# Designing a minibinder against an AsnC/Lrp ligand binding domain

The target is an AsnC/Lrp transcription regulator ligand binding domain-containing protein from Burkholderiaceae.

Target sequence: MGHGISAIVRIRTTHAQIKQCLSAFDAMPEIVEAHRITGEDCFMVRMVVAEMTQLEMAIDALARFGPVTTSVVLASYPPKTIRGSQP

Starting binder: SGRIVAELDRENRRAYLDAEFPMKTKSGYPYTLKFELTVPINPDMIRELEEALDLLEYLARRAKSRKLREVIERVIDALRRLLELVKREARR

Backbone model:
Amino acid sequence: MGHGISAIVRIRTTHAQIKQCLSAFDAMPEIVEAHRITGEDCFMVRMVVAEMTQLEMAIDALARFGPVTTSVVLASYPPKTIRGSQP
Amino acid sequence: SGRIVAELDRENRRAYLDAEFPMKTKSGYPYTLKFELTVPINPDMIRELEEALDLLEYLARRAKSRKLREVIERVIDALRRLLELVKREARR
């Protein structure tokens, strides 16, 4: 039983740090997608790592930009294909 | 510290787990760690809950931080209790 660990990470940062945060995302291959979001957080990223230690190191690298909330993915479901539907 | 909610919600016909822990990184930065799962009540839900439990047990064994292992084990205990409740409901 070997598989990667997925996490959804939300980072709240200041306006002044947004460019540096984006540069950090570029430098982190474990970040497989990143989104600028509304609400309390500025970014939501999805990470895939091989081990919990790598997740902890990735969180450490992002937490200097502000509060981080990390949700460990416990289950994933197939993505939907968006198709037009007719009544 | 932290909070864990594990419930069989009969009104909304789902089982859910919501756990949240304040943590610190190795460099001392605070962060929040969450474990969330919602599974509708149906015959496949036991398999889904068992797979989540297996993953959590795997993560606990590979966590090198004692604190991280401790919070994961608390989530494991809560999910086991939830799984027992779900199994009882499935026999009704």
């Amino acid at each position: 039983m070997g598989h990667g660990i997925s996490a959804i990470v939300r980072i709240r940062t200041t306006h002044a740090q947004i460019k540096q945060c984006l540069s950090a995302f570029d430098a982190m291959p474990e970040i497989v997608e990143a989104h600028r979001i509304t609400g309390e957080d500025c970014f939501m990223v999805r990470m895939v790592v091989a081990e919990m230690t790598q997740l902890e190191m990735a969180i450490d690298a992002l937490a200097r930009f502000g509060p981080v909330t990390t949700s460990v993915v416990l289950a994933s479901y197939p993505p939907k294909t968006i198709r037009g539907s007719q009544p | 510290s932290g909070r864990i909610v594990a419930e069989l919600d009969r009104e909304n016909r789902r089982a859910y787990l919501d756990a949240e822990f304040p943590m610190k990184t190795k460099s001392g930065y605070p962060y929040t760690l969450k474990f969330e799962l919602t599974v509708p009540i149906n015959p496949d839900m036991i398999r889904e809950l068992e797979e989540a439990l297996d993953l959590l047990e795997y993560l606990a064994r590979r966590a090198k931080s004692r604190k991280l292992r401790e919070v994961i084990e608390r989530v494991i205990d809560a999910l086991r209790r939830l799984l027992e409740l779900v199994k009882r409901e499935a026999r009704r």

All structures and effects here come from comparing computed models, and none is measured.

## The binder's third strand and a nearby loop

Glu36, in the binder's third strand, only grazes the target's Leu74. How would you characterise the impact of Glu36Val on the bound state? The bound state is predicted to be destabilised. Valine grazes Leu74 just as glutamate does, so the contacts do not explain the loss.

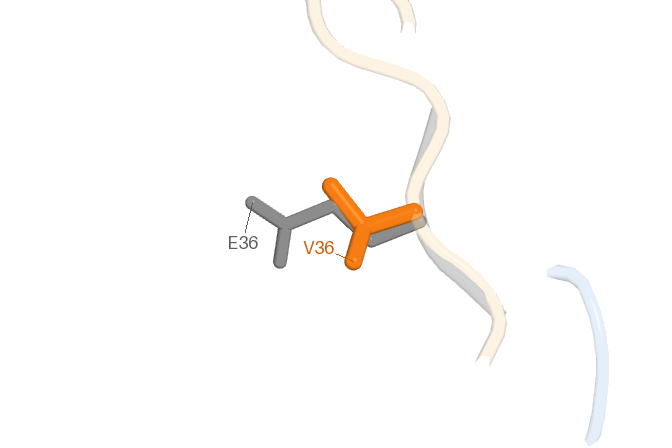
Glu36Val, with the old side chain in gray and the new one in orange; target residues, blue in these close-ups, are too distant to be drawn here. Each close-up shows one of several predicted models, with close polar atoms joined by dashes; the text follows the consensus of the predictions, so the two can differ.

The binder's loop residue Ser65 brushes the target's Glu56. In the model, does Ser65Ala tighten or loosen the complex? Neither; it is about the same. Alanine keeps the faint contact, suggesting that the hydroxyl adds little here.

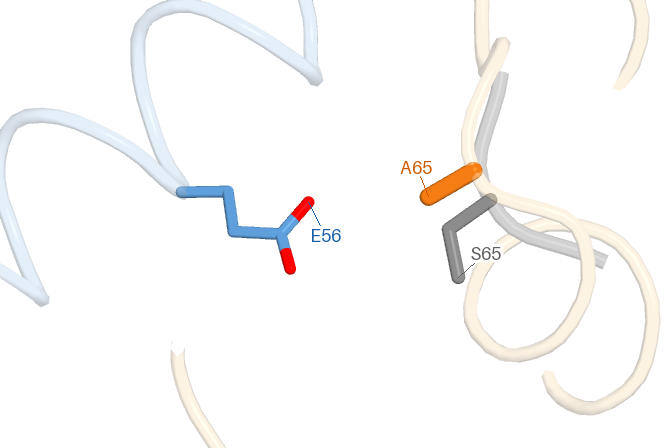
Ser65Ala beside the target's Glu56.

Back in the third strand, Leu33 rests against the target's Thr70. Does Leu33Ser raise, lower or preserve predicted binding? It lowers it. Serine hardly reaches Thr70, and the binder's Phe35 loses contact with the target's Leu74. A small polar side chain probably leaves this space underfilled.

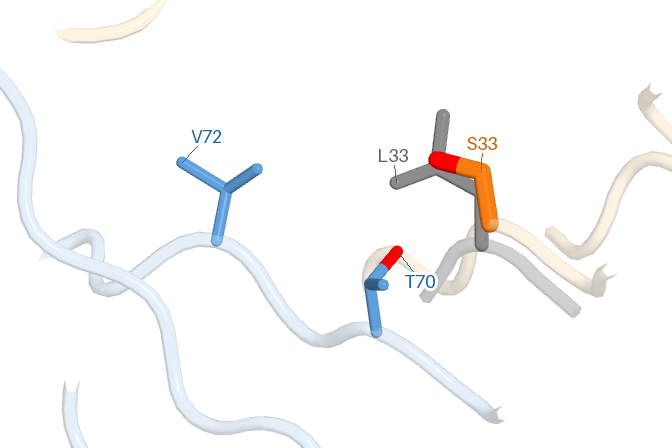
Leu33Ser with the target's Thr70 and Val72.

The binder's Lys34 lies against the target's Thr69 and Ser71, and its backbone hydrogen-bonds to that of Thr70 and Val72. How would you describe the impact of Lys34Ile on binding? Negligible, the model suggests. Isoleucine keeps all these contacts, although the binder's Leu37 slips off the target's Leu74. Pairing between strands uses backbone atoms, which may explain why the charge is dispensable.

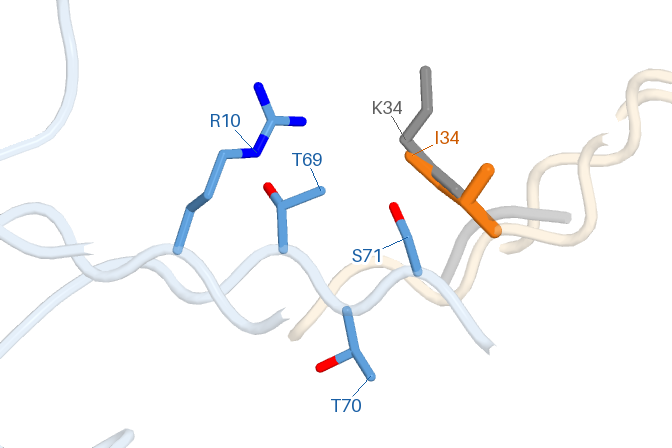
Lys34Ile with the target's Arg10, Thr69, Thr70 and Ser71.

Return to the binder's Leu33, against the target's Thr70. Is predicted binding worse or better with Leu33Tyr? Far worse. Tyrosine reaches the target's Leu55 and Val72 as well as Thr70, while the binder's Phe35 again loses Leu74. Together with the serine result, this suggests a space suited to a medium hydrophobic residue, which a large ring with a hydroxyl crowds.

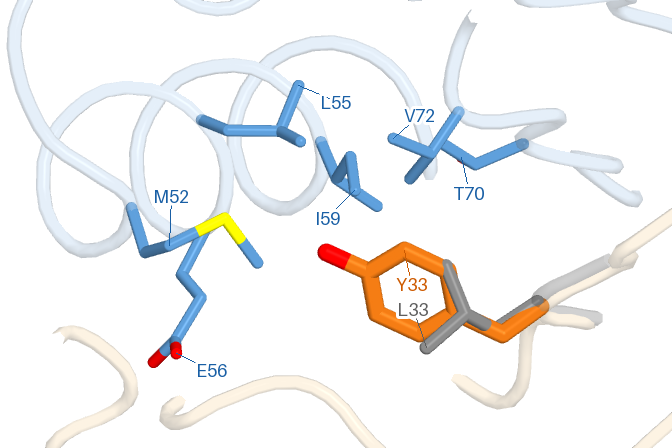
Leu33Tyr among the target's Met52, Leu55, Glu56, Ile59, Thr70 and Val72.

## The first helix and surrounding positions

Arg62, in the binder's first helix, forms a salt bridge with the target's Glu51. What is the expected binding outcome of Arg62Gly? Probably improved binding, and this becomes the best design so far. The salt bridge is gone, and glycine only skims the target's Met52 and Thr53. However, the binder's Tyr58 now meets the target's Ile5 and hydrogen-bonds to the backbone of Ala50. Removing the long side chain may let the helix settle more favorably, outweighing the lost charge pair.

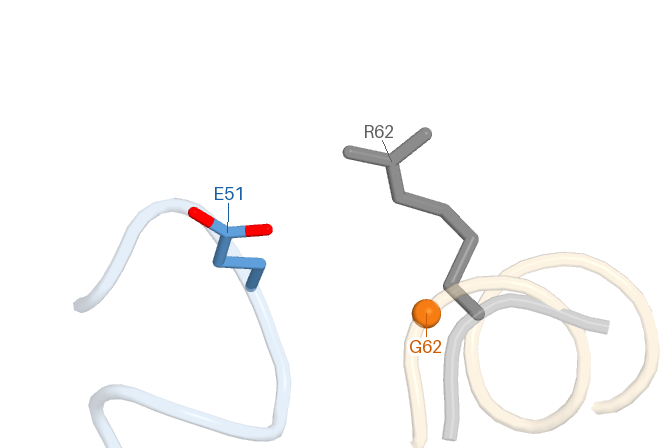
Arg62Gly beside the target's Glu51.

With Gly62 carried forward, the binder's Lys34 still pairs with the target strand and touches its Thr69 and Ser71. What does Lys34Arg do to the bound state? It leaves the modelled state essentially unaltered. Arginine retains the positive charge, the side-chain contacts and the backbone hydrogen bonds.

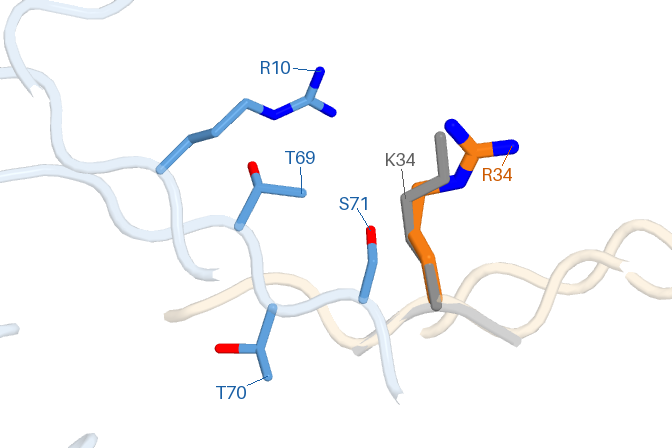
Lys34Arg with the target's Arg10, Thr69, Thr70 and Ser71.

Lys26, in a binder loop, makes glancing contact with the target's Asp60. Does Lys26Ala tighten or loosen the modelled complex? Neither, to any clear degree. Alanine makes the same faint contact. The lysine forms no salt bridge with Asp60, so there is probably little to lose.

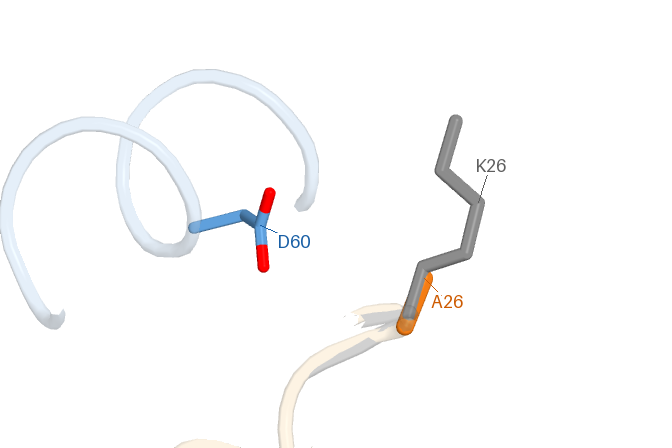
Lys26Ala near the target's Asp60.

Consider Leu59Met in the binder's first helix, where leucine sits against the target's Ile5 and Met52. Does it raise, lower or preserve predicted binding? It raises it, and Met59 joins Gly62 in the best design so far. Methionine keeps both partners and also reaches the target's Val72. Its longer, flexible, unbranched side chain probably fills this hydrophobic patch more completely.

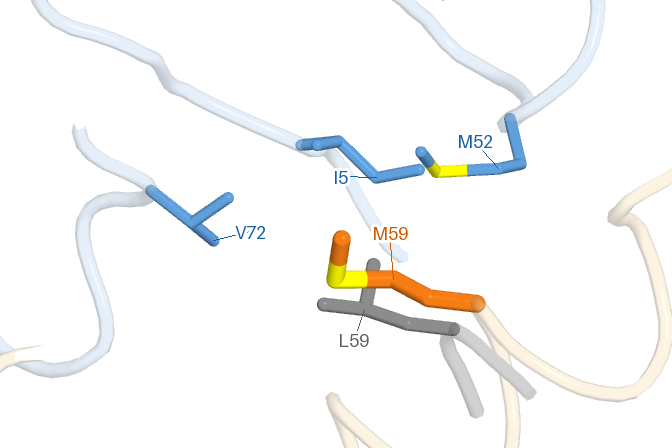
Leu59Met with the target's Ile5, Met52 and Val72.

Arg91, in the binder's second helix, has no lasting contact with the target. What impact would Arg91Ala have on binding? A negligible one, according to the prediction. Alanine also stays clear of the target. The binder's Phe35 loses the target's Leu74 here too, so that loss alone is unlikely to explain the results at position 33.

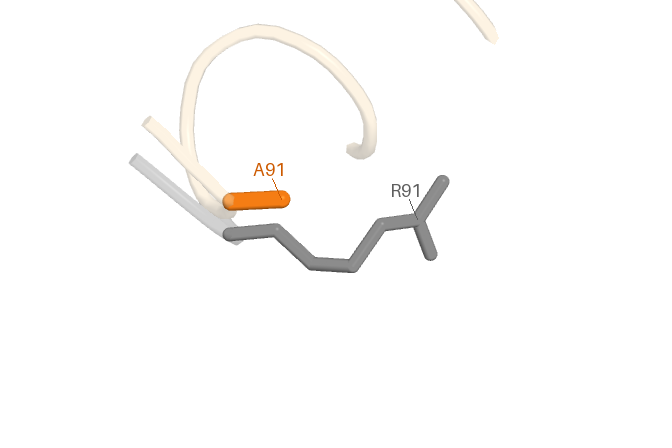
Arg91Ala, with no target residue close enough to be drawn.

## The binder's sheet and its adjoining loop

Phe35, in the binder's third strand, lies across the target's Val72 and Leu74. Is predicted binding worse or better with Phe35Trp? Much worse. Tryptophan touches the same residues, so the contacts alone give no reason. Its larger double ring may fit poorly in a space that accommodates phenylalanine.

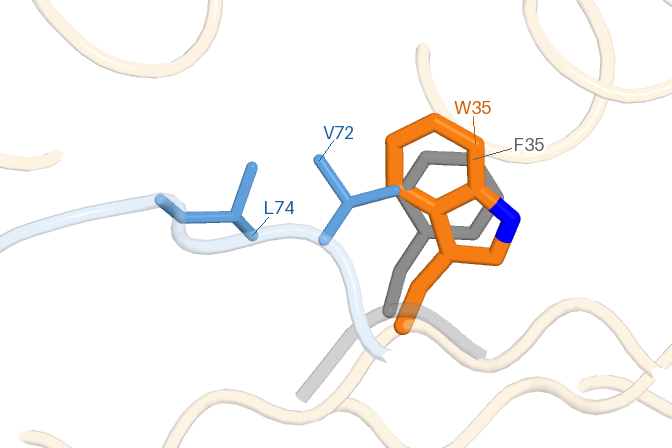
Phe35Trp with the target's Val72 and Leu74.

Tyr16, in the binder's second strand, does not consistently touch the target. What is the expected outcome of Tyr16Thr? Probably unchanged binding. Threonine makes no regular contact either, consistent with a position outside the interface.

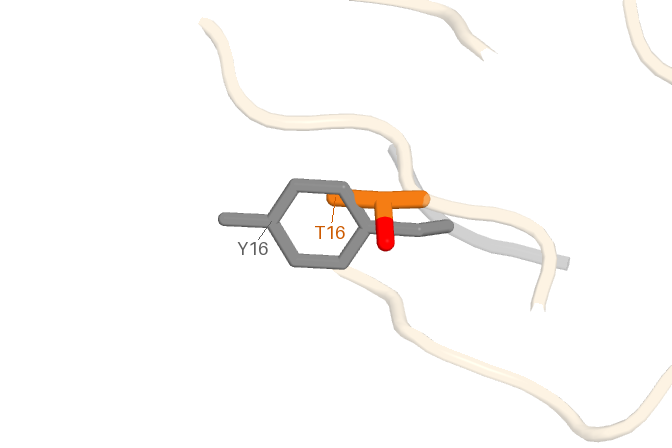
Tyr16Thr, with no target residue near enough to be shown.

The binder's Lys34 touches the target's Thr69 and Ser71 along the paired strands. How does Lys34Arg affect the bound state now that Met59 is present? The predicted stability is again about the same. Contacts and backbone hydrogen bonds persist, as with every replacement tried here.

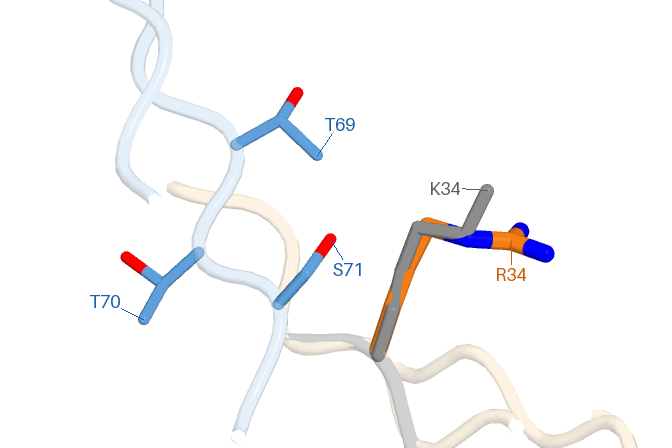
Lys34Arg with the target's Thr69, Thr70 and Ser71.

In the same background, the binder's Lys26 still just brushes the target's Asp60. Does Lys26Ala tighten or loosen the complex this time? Neither; the modelled complex holds about as well. Alanine retains the marginal contact. Asp60 takes its hydrogen bonds from the binder's Thr25 and Ser27, which probably leaves little role for this side chain.

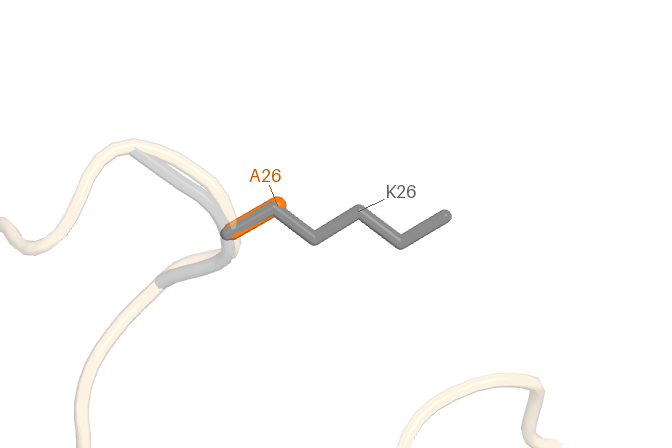
Lys26Ala, with no target residue within drawing range.

## The binder's helices and the strand beside them

The binder's Met59 contacts the target's Ile5, Met52 and Val72. Does Met59Pro raise, lower or preserve predicted binding? It lowers it sharply. Proline keeps only Ile5, and the binder's Lys34 ends up near the like-charged Arg10 of the target. Proline is short and lacks the backbone NH that a helix uses for hydrogen bonding, so it probably both underfills the patch and distorts the helix.

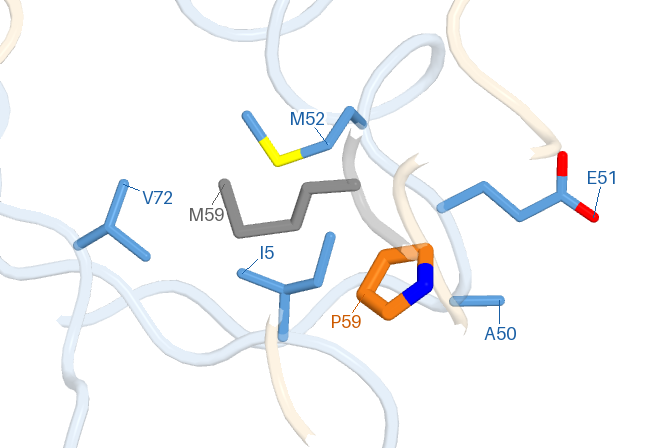
Met59Pro with the target's Ile5, Ala50, Glu51, Met52 and Val72.

Leu37, in the binder's third strand, leans on the target's Leu74. How would you describe the impact of Leu37Met on binding? Most likely negligible, by the model's estimate. Methionine keeps Leu74 but, unlike at position 59, finds no new partner. Either hydrophobic side chain seems adequate.

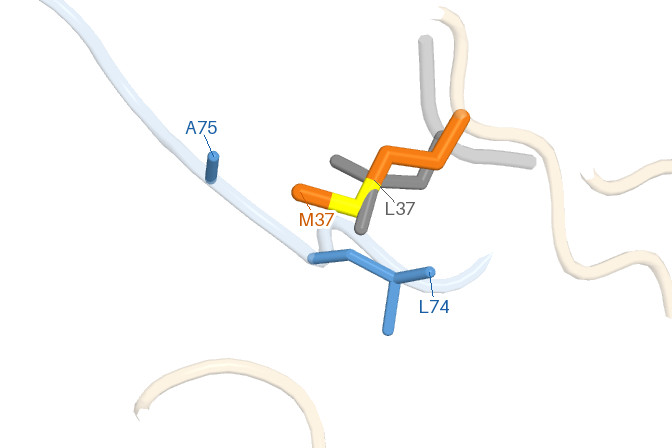
Leu37Met with the target's Leu74 and Ala75.

The binder's Tyr31, in the same strand, covers the target's Ile59 and Val68. Is predicted binding worse or better with Tyr31Val? Worse. Valine retains Val68 but loses Ile59. Although it suits a strand, it appears too short to bridge the target's strand and helix as the ring does.

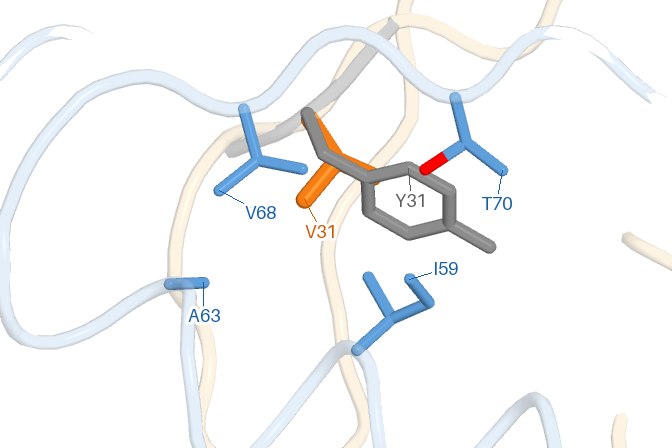
Tyr31Val with the target's Ile59, Ala63, Val68 and Thr70.

Leu68, in the binder's second helix, nestles against the target's Met52 and Glu56. What is the expected outcome of Leu68Asn? Probably unchanged binding. Asparagine keeps both partners and adds a hydrogen bond to Glu56, while the binder's Glu48 gains contact with the target's Ala75. These gains may merely offset the loss of hydrophobic surface.

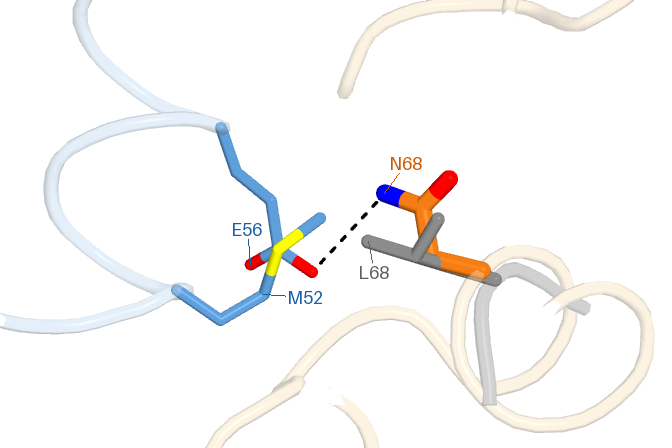
Leu68Asn with the target's Met52 and Glu56.

## What the target wants from a binder

The best design overall carries Leu59Met/Arg62Gly. It is predicted to bind far better than the starting binder, with a confidently modelled interface.

Final binder: SGRIVAELDRENRRAYLDAEFPMKTKSGYPYTLKFELTVPINPDMIRELEEALDLLEYMARGAKSRKLREVIERVIDALRRLLELVKREARR

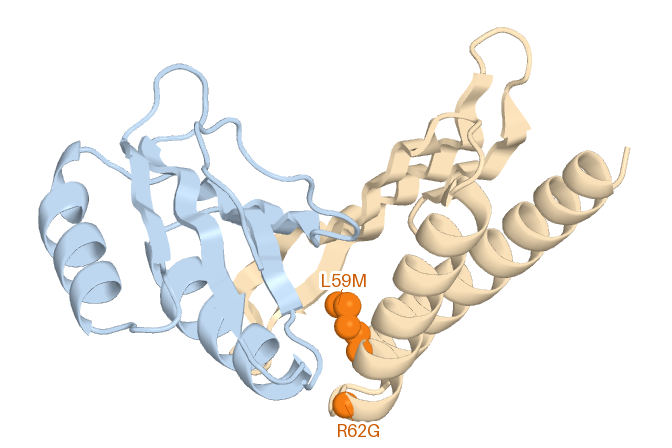
The final complex, with the target in pale blue, the binder in pale orange and the side chains that differ from the start as orange spheres.

The predictions favor a binder strand that pairs, through the backbone of its residues 32 and 34, with the target's Val68, Thr70 and Val72. Along that strand, they favor tyrosine at 31 to span the target's Ile59 and Val68, leucine at 33 against Thr70, and phenylalanine at 35 over Val72 and Leu74. Binder position 34 accepts lysine, arginine or isoleucine, and 37 accepts leucine or methionine. Glutamate is preferred to valine at 36, for unclear reasons.

In the binder's first helix, the models favor methionine at 59 for the target's Ile5, Met52 and Val72. They also prefer glycine to arginine at 62, which brings the binder's Tyr58 into the interface. The binder's Leu55 and Leu56 against the target's Leu74, Thr25 and Ser27 against Asp60, and Glu48 against Tyr77 persist from start to finish, though none is tested by mutation. Binder positions 16, 26, 65, 68 and 91 tolerate the replacements tried.

The predictions argue most strongly against larger rings at binder positions 33 and 35 and proline at 59, and also against shrinking 31 or 33. A close hydrophobic fit appears to matter more here than keeping a salt bridge or adding an isolated hydrogen bond.